# Mutating a minibinder against FliJ

The target is the flagellar export protein FliJ from Bacillaceae.

Target sequence: MSFQFSLKKLLEMKENARVSAEEEYSRSVTKFEEKATHLYHLLKRKEEAEAFYGEKMKHGMPIHELQTAESSLMLLHQDVMKAKVSADHARVLMNSKKNEMQYAFIEYKKYERIREQKRREYEYGLKKEEEKIMDEISIQKYAAR

Starting binder: MDEDEIVEEALEEAEELGLSDSQAIAGVAVLGIQDDLDSETIDDAVEAAERRLARAEEEEEEE

All structures and binding effects described here are computed, and none has been measured.

## Round 1

Q: Would p.Leu19His hurt the binder's grip on the target?

A: Yes, it is predicted to weaken binding. The binder's loop residue Leu19 rests against target Val29 and Met94. The variant cannot be placed reliably, but polar histidine probably suits this greasy patch poorly.

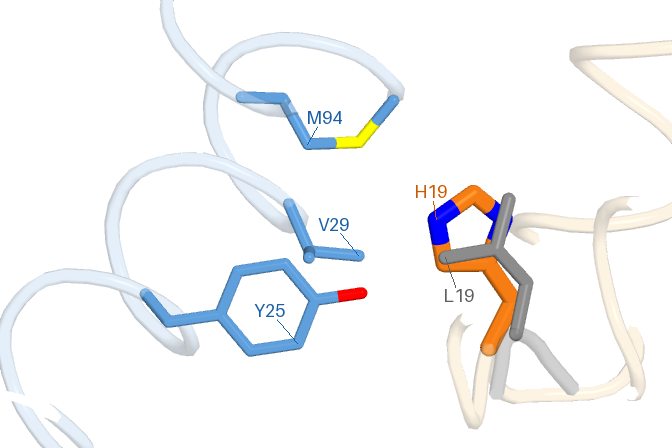
The p.Leu19His site near target Tyr25, Val29 and Met94, with the old side chain gray, the new one orange and target residues blue. These views use one predicted model apiece and draw its polar contacts as dashes; the description keeps to bonds found in a majority of the models.

## Round 2

Q: Is p.Ala26Glu bad news for binding?

A: Yes, the prediction is very bad news. Ala26, in binder helix 2, just grazes target Phe32 and Ala36. No trustworthy pose emerges for glutamate, whose length and charge may be hard to accommodate beside these nonpolar residues.

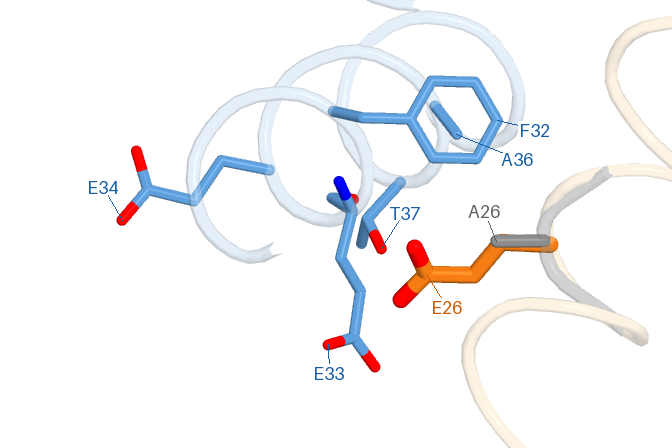
The p.Ala26Glu variant laid onto the earlier pose, with target Phe32, Glu33 and Ala36.

## Round 3

Q: With p.Leu17Met and p.Ser39Thr, does the binder hold the target less or more avidly than the parent sequence?

A: Less avidly, by prediction. Leu17, in binder helix 1, lies against target Met94, Asn95 and Lys98, and its backbone hydrogen-bonds to Tyr25. Binder Ser39, in helix 3, hydrogen-bonds to target Lys44 and Glu47. The new pose is uncertain, and this round cannot separate the mutations.

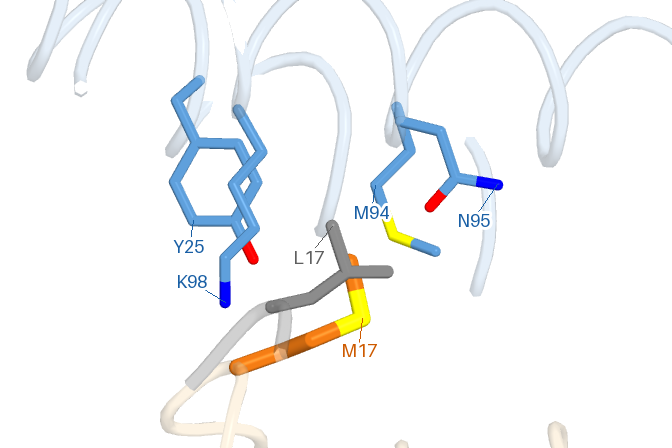
The p.Leu17Met site with target Tyr25, Met94, Asn95 and Lys98.

## Round 4

Q: Weaker or stronger: the binder with p.Leu17Phe?

A: Weaker, in the model. Phenylalanine keeps the position hydrophobic, yet yields no dependable pose. Its rigid ring may fit badly where leucine nestles among target Met94, Asn95 and Lys98.

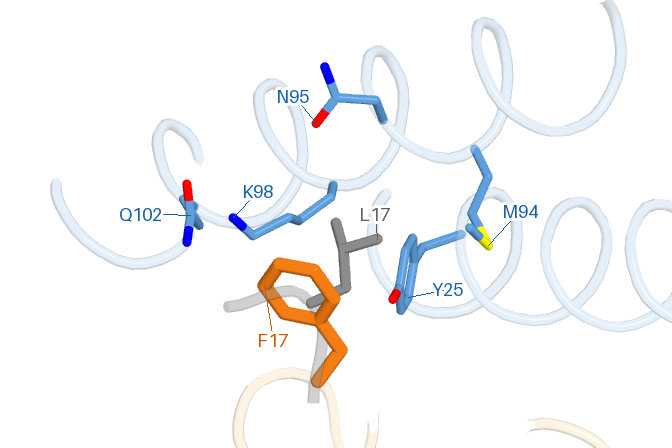
The p.Leu17Phe site with target Tyr25, Met94, Asn95, Lys98 and Gln102.

## Round 5

Q: What do p.Leu17Met and p.Gln34Lys together do to the interaction?

A: They are predicted to loosen it. Binder Gln34, in helix 2, touches target Asp88, while Leu17 meets the patch around target Met94. The variant's contacts cannot be read reliably. Methionine is shared with round 3, which makes it a suspect without isolating it.

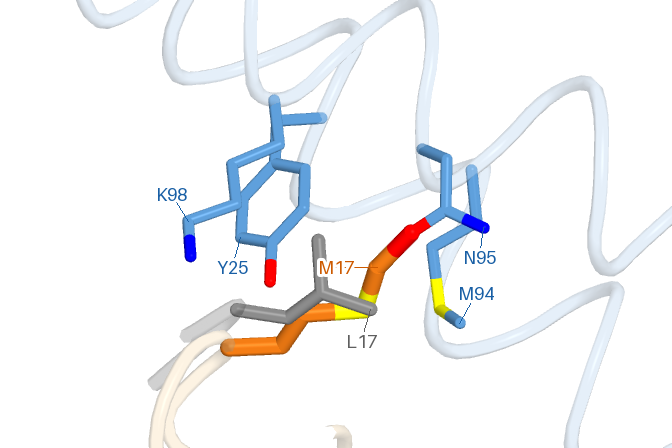
The p.Leu17Met site among target Tyr25, Met94, Asn95 and Lys98.

## Round 6

Q: Would p.Gln23Met with p.Asp38Tyr hurt the binder's grip?

A: Yes, weaker binding is expected. Binder Gln23, in helix 2, leans on target Val29, and the binder's loop residue Asp38 only skims target Glu47. Both replacements are more hydrophobic, but without a credible pose the contacts cannot explain the loss.

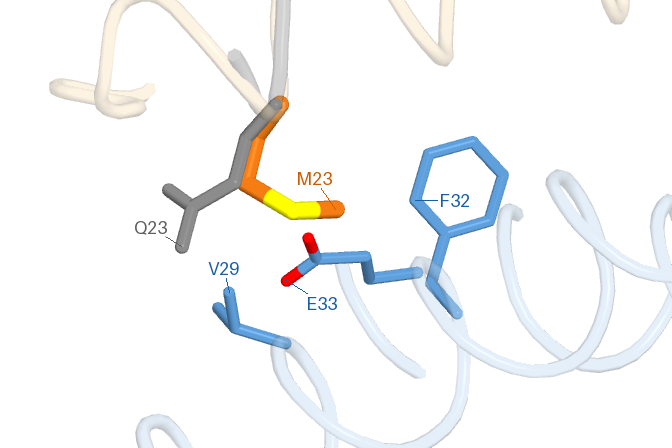
The p.Gln23Met site with target Val29, Phe32 and Glu33.

## Round 7

Q: Is p.Gln34Lys on its own bad news for binding?

A: No, it is predicted to be good news. Lysine keeps glutamine's contact with target Asp88 and adds a salt bridge to it. That attraction apparently outweighs the nearby positive charge of target Arg91. The result also points to p.Leu17Met as the problem in round 5. Lys34 joins the parent sequence.

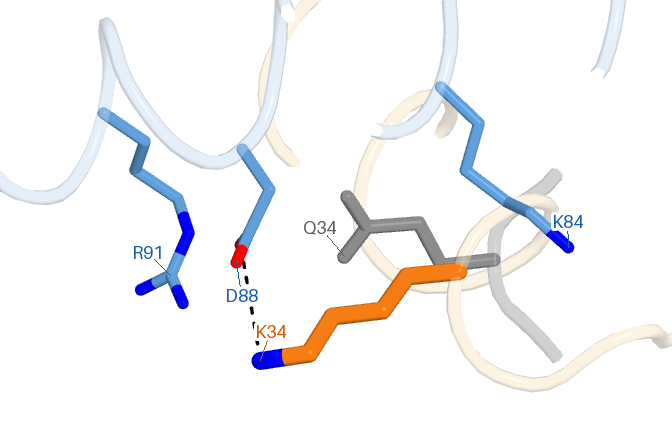
The p.Gln34Lys site with target Lys84, Asp88 and Arg91.

## Round 8

Q: Does the p.Asp43Glu variant bind less or more avidly than the parent sequence?

A: Far less avidly, the model suggests. Asp43, in binder helix 3, hydrogen-bonds to target Tyr40 and forms a salt bridge with Lys44, close to the like-charged Glu47. The variant has no reliable pose. Glutamate retains the charge, so its extra methylene may push the carboxylate out of register with these partners.

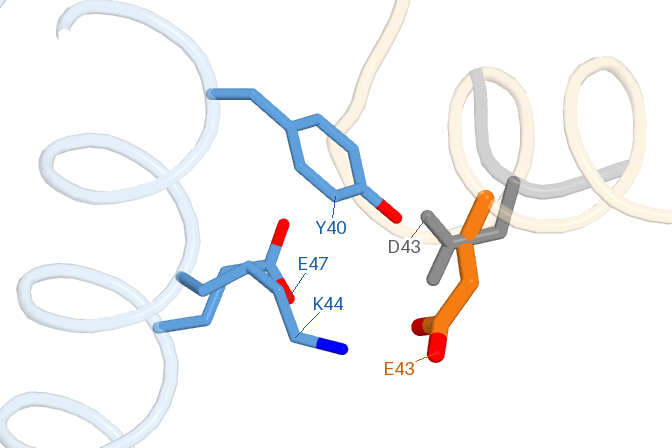
The p.Asp43Glu site with target Tyr40, Lys44 and Glu47.

## Round 9

Q: Weaker or stronger: p.Leu17Phe, now alongside Lys34?

A: Much weaker, as computed. Once more, replacing the leucine beside target Met94, Asn95 and Lys98 leaves the pose unresolved. The salt bridge available at binder position 34 does not seem to compensate for an ill-fitting ring.

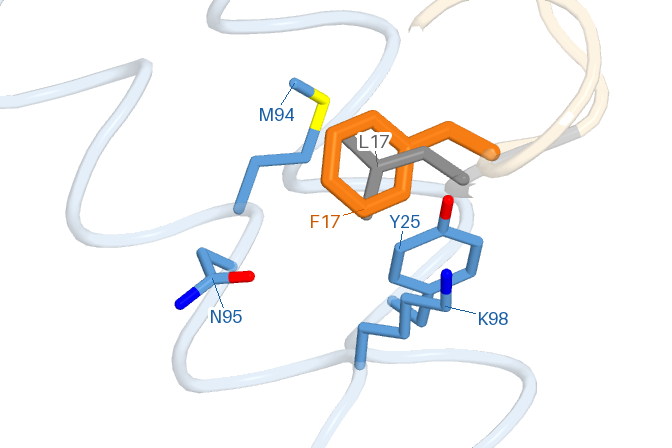
The p.Leu17Phe site among target Tyr25, Met94, Asn95 and Lys98.

## Round 10

Q: What do p.Ile33Ala and p.Ser39Thr together do to the interaction?

A: They are predicted to tighten it greatly. Ile33, in binder helix 2, contacts target Leu39, Leu43 and Lys84; alanine keeps Leu39 and Lys84 but gives up Leu43. Binder Thr39 loses serine's hydrogen bonds to target Lys44 and Glu47 and sits against Leu43 and Glu47. Binder Ile42 also gains contact with target Tyr40.

A smaller residue at 33 may let the helices settle together while threonine's methyl group covers target Leu43, though neither mutation can be credited alone. Both enter the parent sequence.

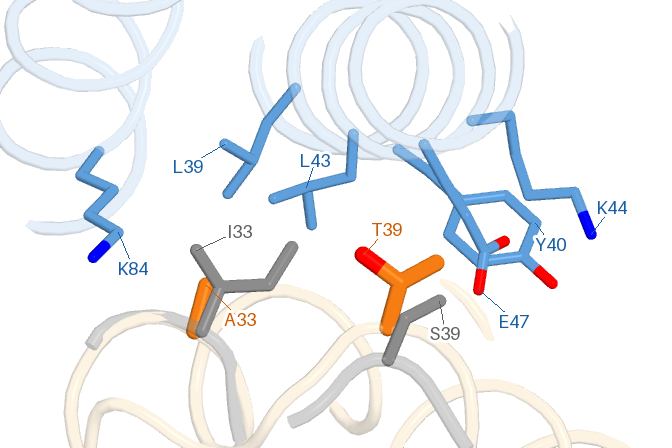
The p.Ile33Ala and p.Ser39Thr sites with target Leu39, Tyr40, Leu43, Lys44, Glu47 and Lys84.

## Round 11

Q: Would p.Leu17Met by itself hurt the binder's grip?

A: Yes, it should weaken binding, according to the model. Methionine keeps the backbone hydrogen bond to target Tyr25 and the contacts with Asn95 and Lys98, but its packing shifts from Met94 to Tyr25. Taken with the phenylalanine results, this suggests that the site needs leucine's compact, branched shape as well as its hydrophobicity.

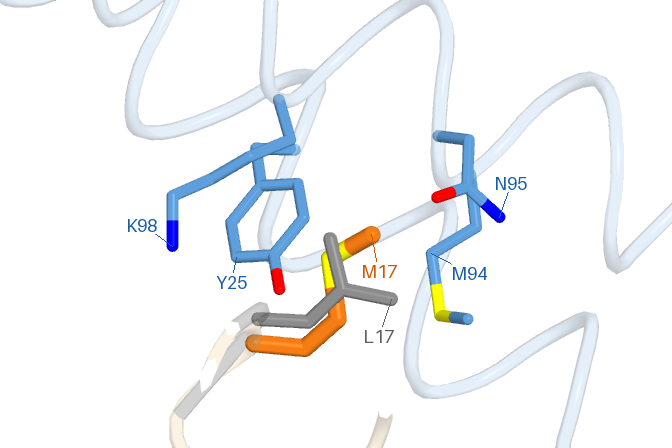
The p.Leu17Met site beside target Tyr25, Met94, Asn95 and Lys98.

## Round 12

Q: Is p.Ala29Ile bad news for binding?

A: No, the prediction is good news. Position 29, in binder helix 2, touches target Tyr40 before and after, and isoleucine probably covers the aromatic ring more fully. Elsewhere, binder Ala26 gains contact with target Phe32, binder Val30 reaches target Asp88, and the binder's Leu17 backbone hydrogen-bonds to target Lys98. Binder Ile42 loses target Tyr40. Ile29 is carried into the parent sequence.

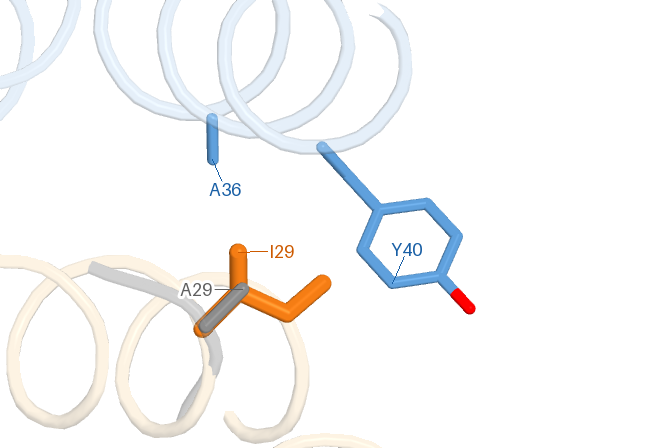
The p.Ala29Ile site with target Ala36 and Tyr40.

## Round 13

Q: Does the p.Gly27Ala variant bind less or more avidly than the parent sequence?

A: About equally avidly, by prediction. Glycine and alanine at this spot in binder helix 2 both merely brush target Phe32, so the added methyl group seems to contribute little. The parent sequence keeps glycine.

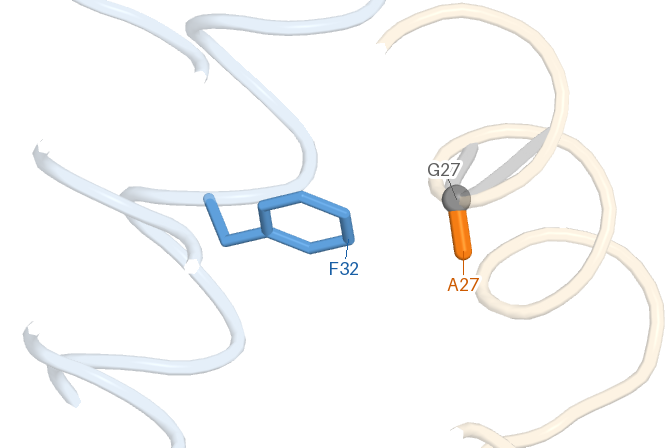
The p.Gly27Ala site with target Phe32.

## Round 14

Q: Weaker or stronger: the binder with p.Glu13Ala and p.Ile29Tyr?

A: Weaker, in the model. Glu13, in binder helix 1, forms a salt bridge with target Arg91 and a hydrogen bond to Asn95; alanine makes no lasting contact. Binder Tyr29 keeps target Tyr40 and also reaches Ala36 and Thr37. Among other shifts, binder Leu19 loses target Met94 and binder Val30 loses target Ala87. The missing polar bonds are a plausible cause, but tyrosine's bulk could also be responsible.

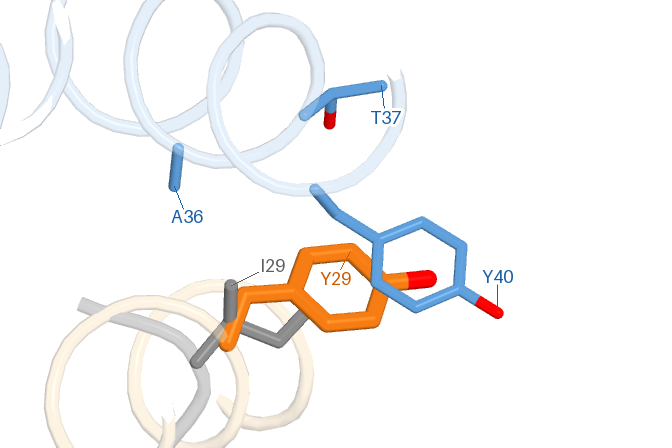
The p.Ile29Tyr site with target Ala36, Thr37 and Tyr40.

## Round 15

Q: What do p.Gly27Ala and p.Asp36Gly together do to the interaction?

A: Nothing notable; it is predicted to hold. Binder Ala27 now rests against target Phe32, while glycine in the binder's loop gives up Asp36's salt bridge to target Lys84. Binder Thr39 gains hydrogen bonds to target Glu47, and binder Asp43 loses its bridge to target Lys44. The Asp36 bridge may be dispensable, or gains may offset its loss. Neither mutation is kept.

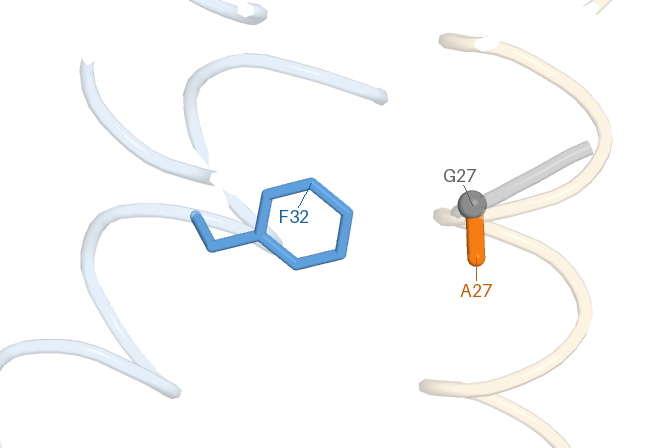
The p.Gly27Ala site beside target Phe32.

## Round 16

Q: Would p.Leu31Phe hurt the binder's grip?

A: No, predicted binding holds about steady. Leucine and phenylalanine at this position in binder helix 2 both lie against target Arg91. The long arginine side chain seems to accept either partner without rewarding the ring. Leu31 stays.

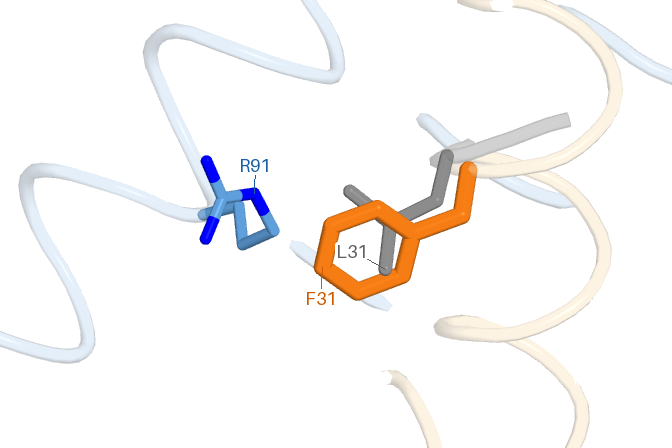
The p.Leu31Phe site with target Arg91.

## Round 17

Q: Is p.Asp38Thr bad news for binding?

A: No, it is predicted to be neither good nor bad. Asp38, in the binder's loop, has no persistent target contact in the parent sequence, and threonine only grazes target Glu47. The position is probably too peripheral for this swap to matter, and Asp38 stays.

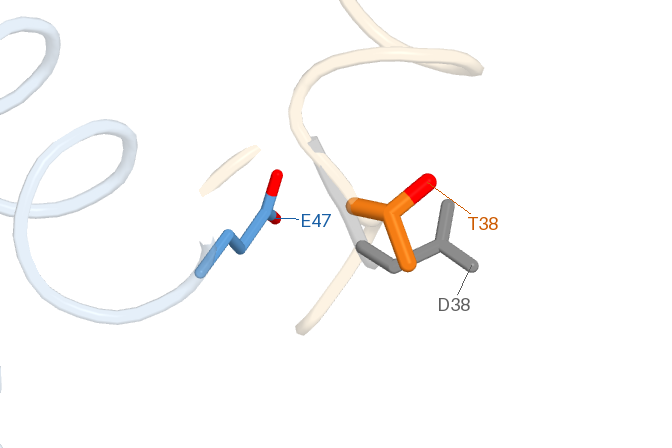
The p.Asp38Thr site with target Glu47.

## What FliJ wants from a binder

The best design comes from round 12 and carries p.Ala29Ile, p.Ile33Ala, p.Gln34Lys and p.Ser39Thr. Its interface is modelled with confidence, and it is predicted to bind far better than the starting binder.

Final binder: MDEDEIVEEALEEAEELGLSDSQAIAGVIVLGAKDDLDTETIDDAVEAAERRLARAEEEEEEE

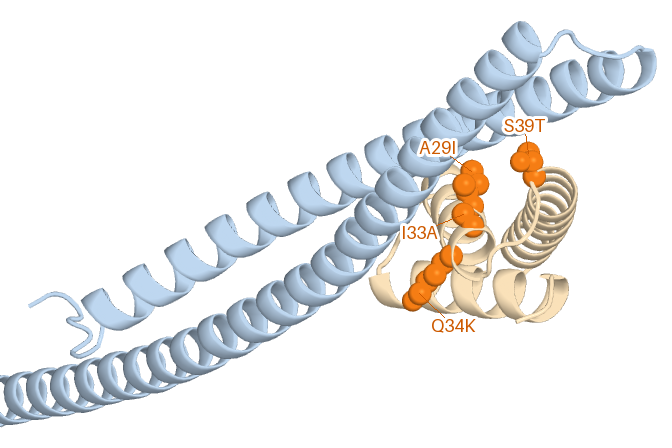
The final complex, with the target pale blue, the binder pale orange and side chains that differ from the start as orange spheres.

At one end of the interface, the predictions favor leucine at binder positions 17 and 19, around target Met94. In the middle, they favor a small residue at binder 26 beside target Phe32, and isoleucine over alanine at binder 29 against target Tyr40. Binder Val30, never varied, spans target Phe32, Ala36, Ala87 and Asp88. Small Ala33 and Thr39 in the binder are favored as a pair.

The preferred charges complement the target: lysine at binder 34 for Asp88, a short aspartate at binder 43 for Tyr40 and Lys44, and probably glutamate at binder 13 for Arg91 and Asn95. Binder positions 27, 31, 36 and 38 tolerate some substitution, with no predicted gain.

The predictions argue against methionine or phenylalanine at binder 17, histidine at 19, and glutamate at 26 or 43. Keeping the right charge or hydrophobicity appears insufficient on this surface unless length and shape also fit.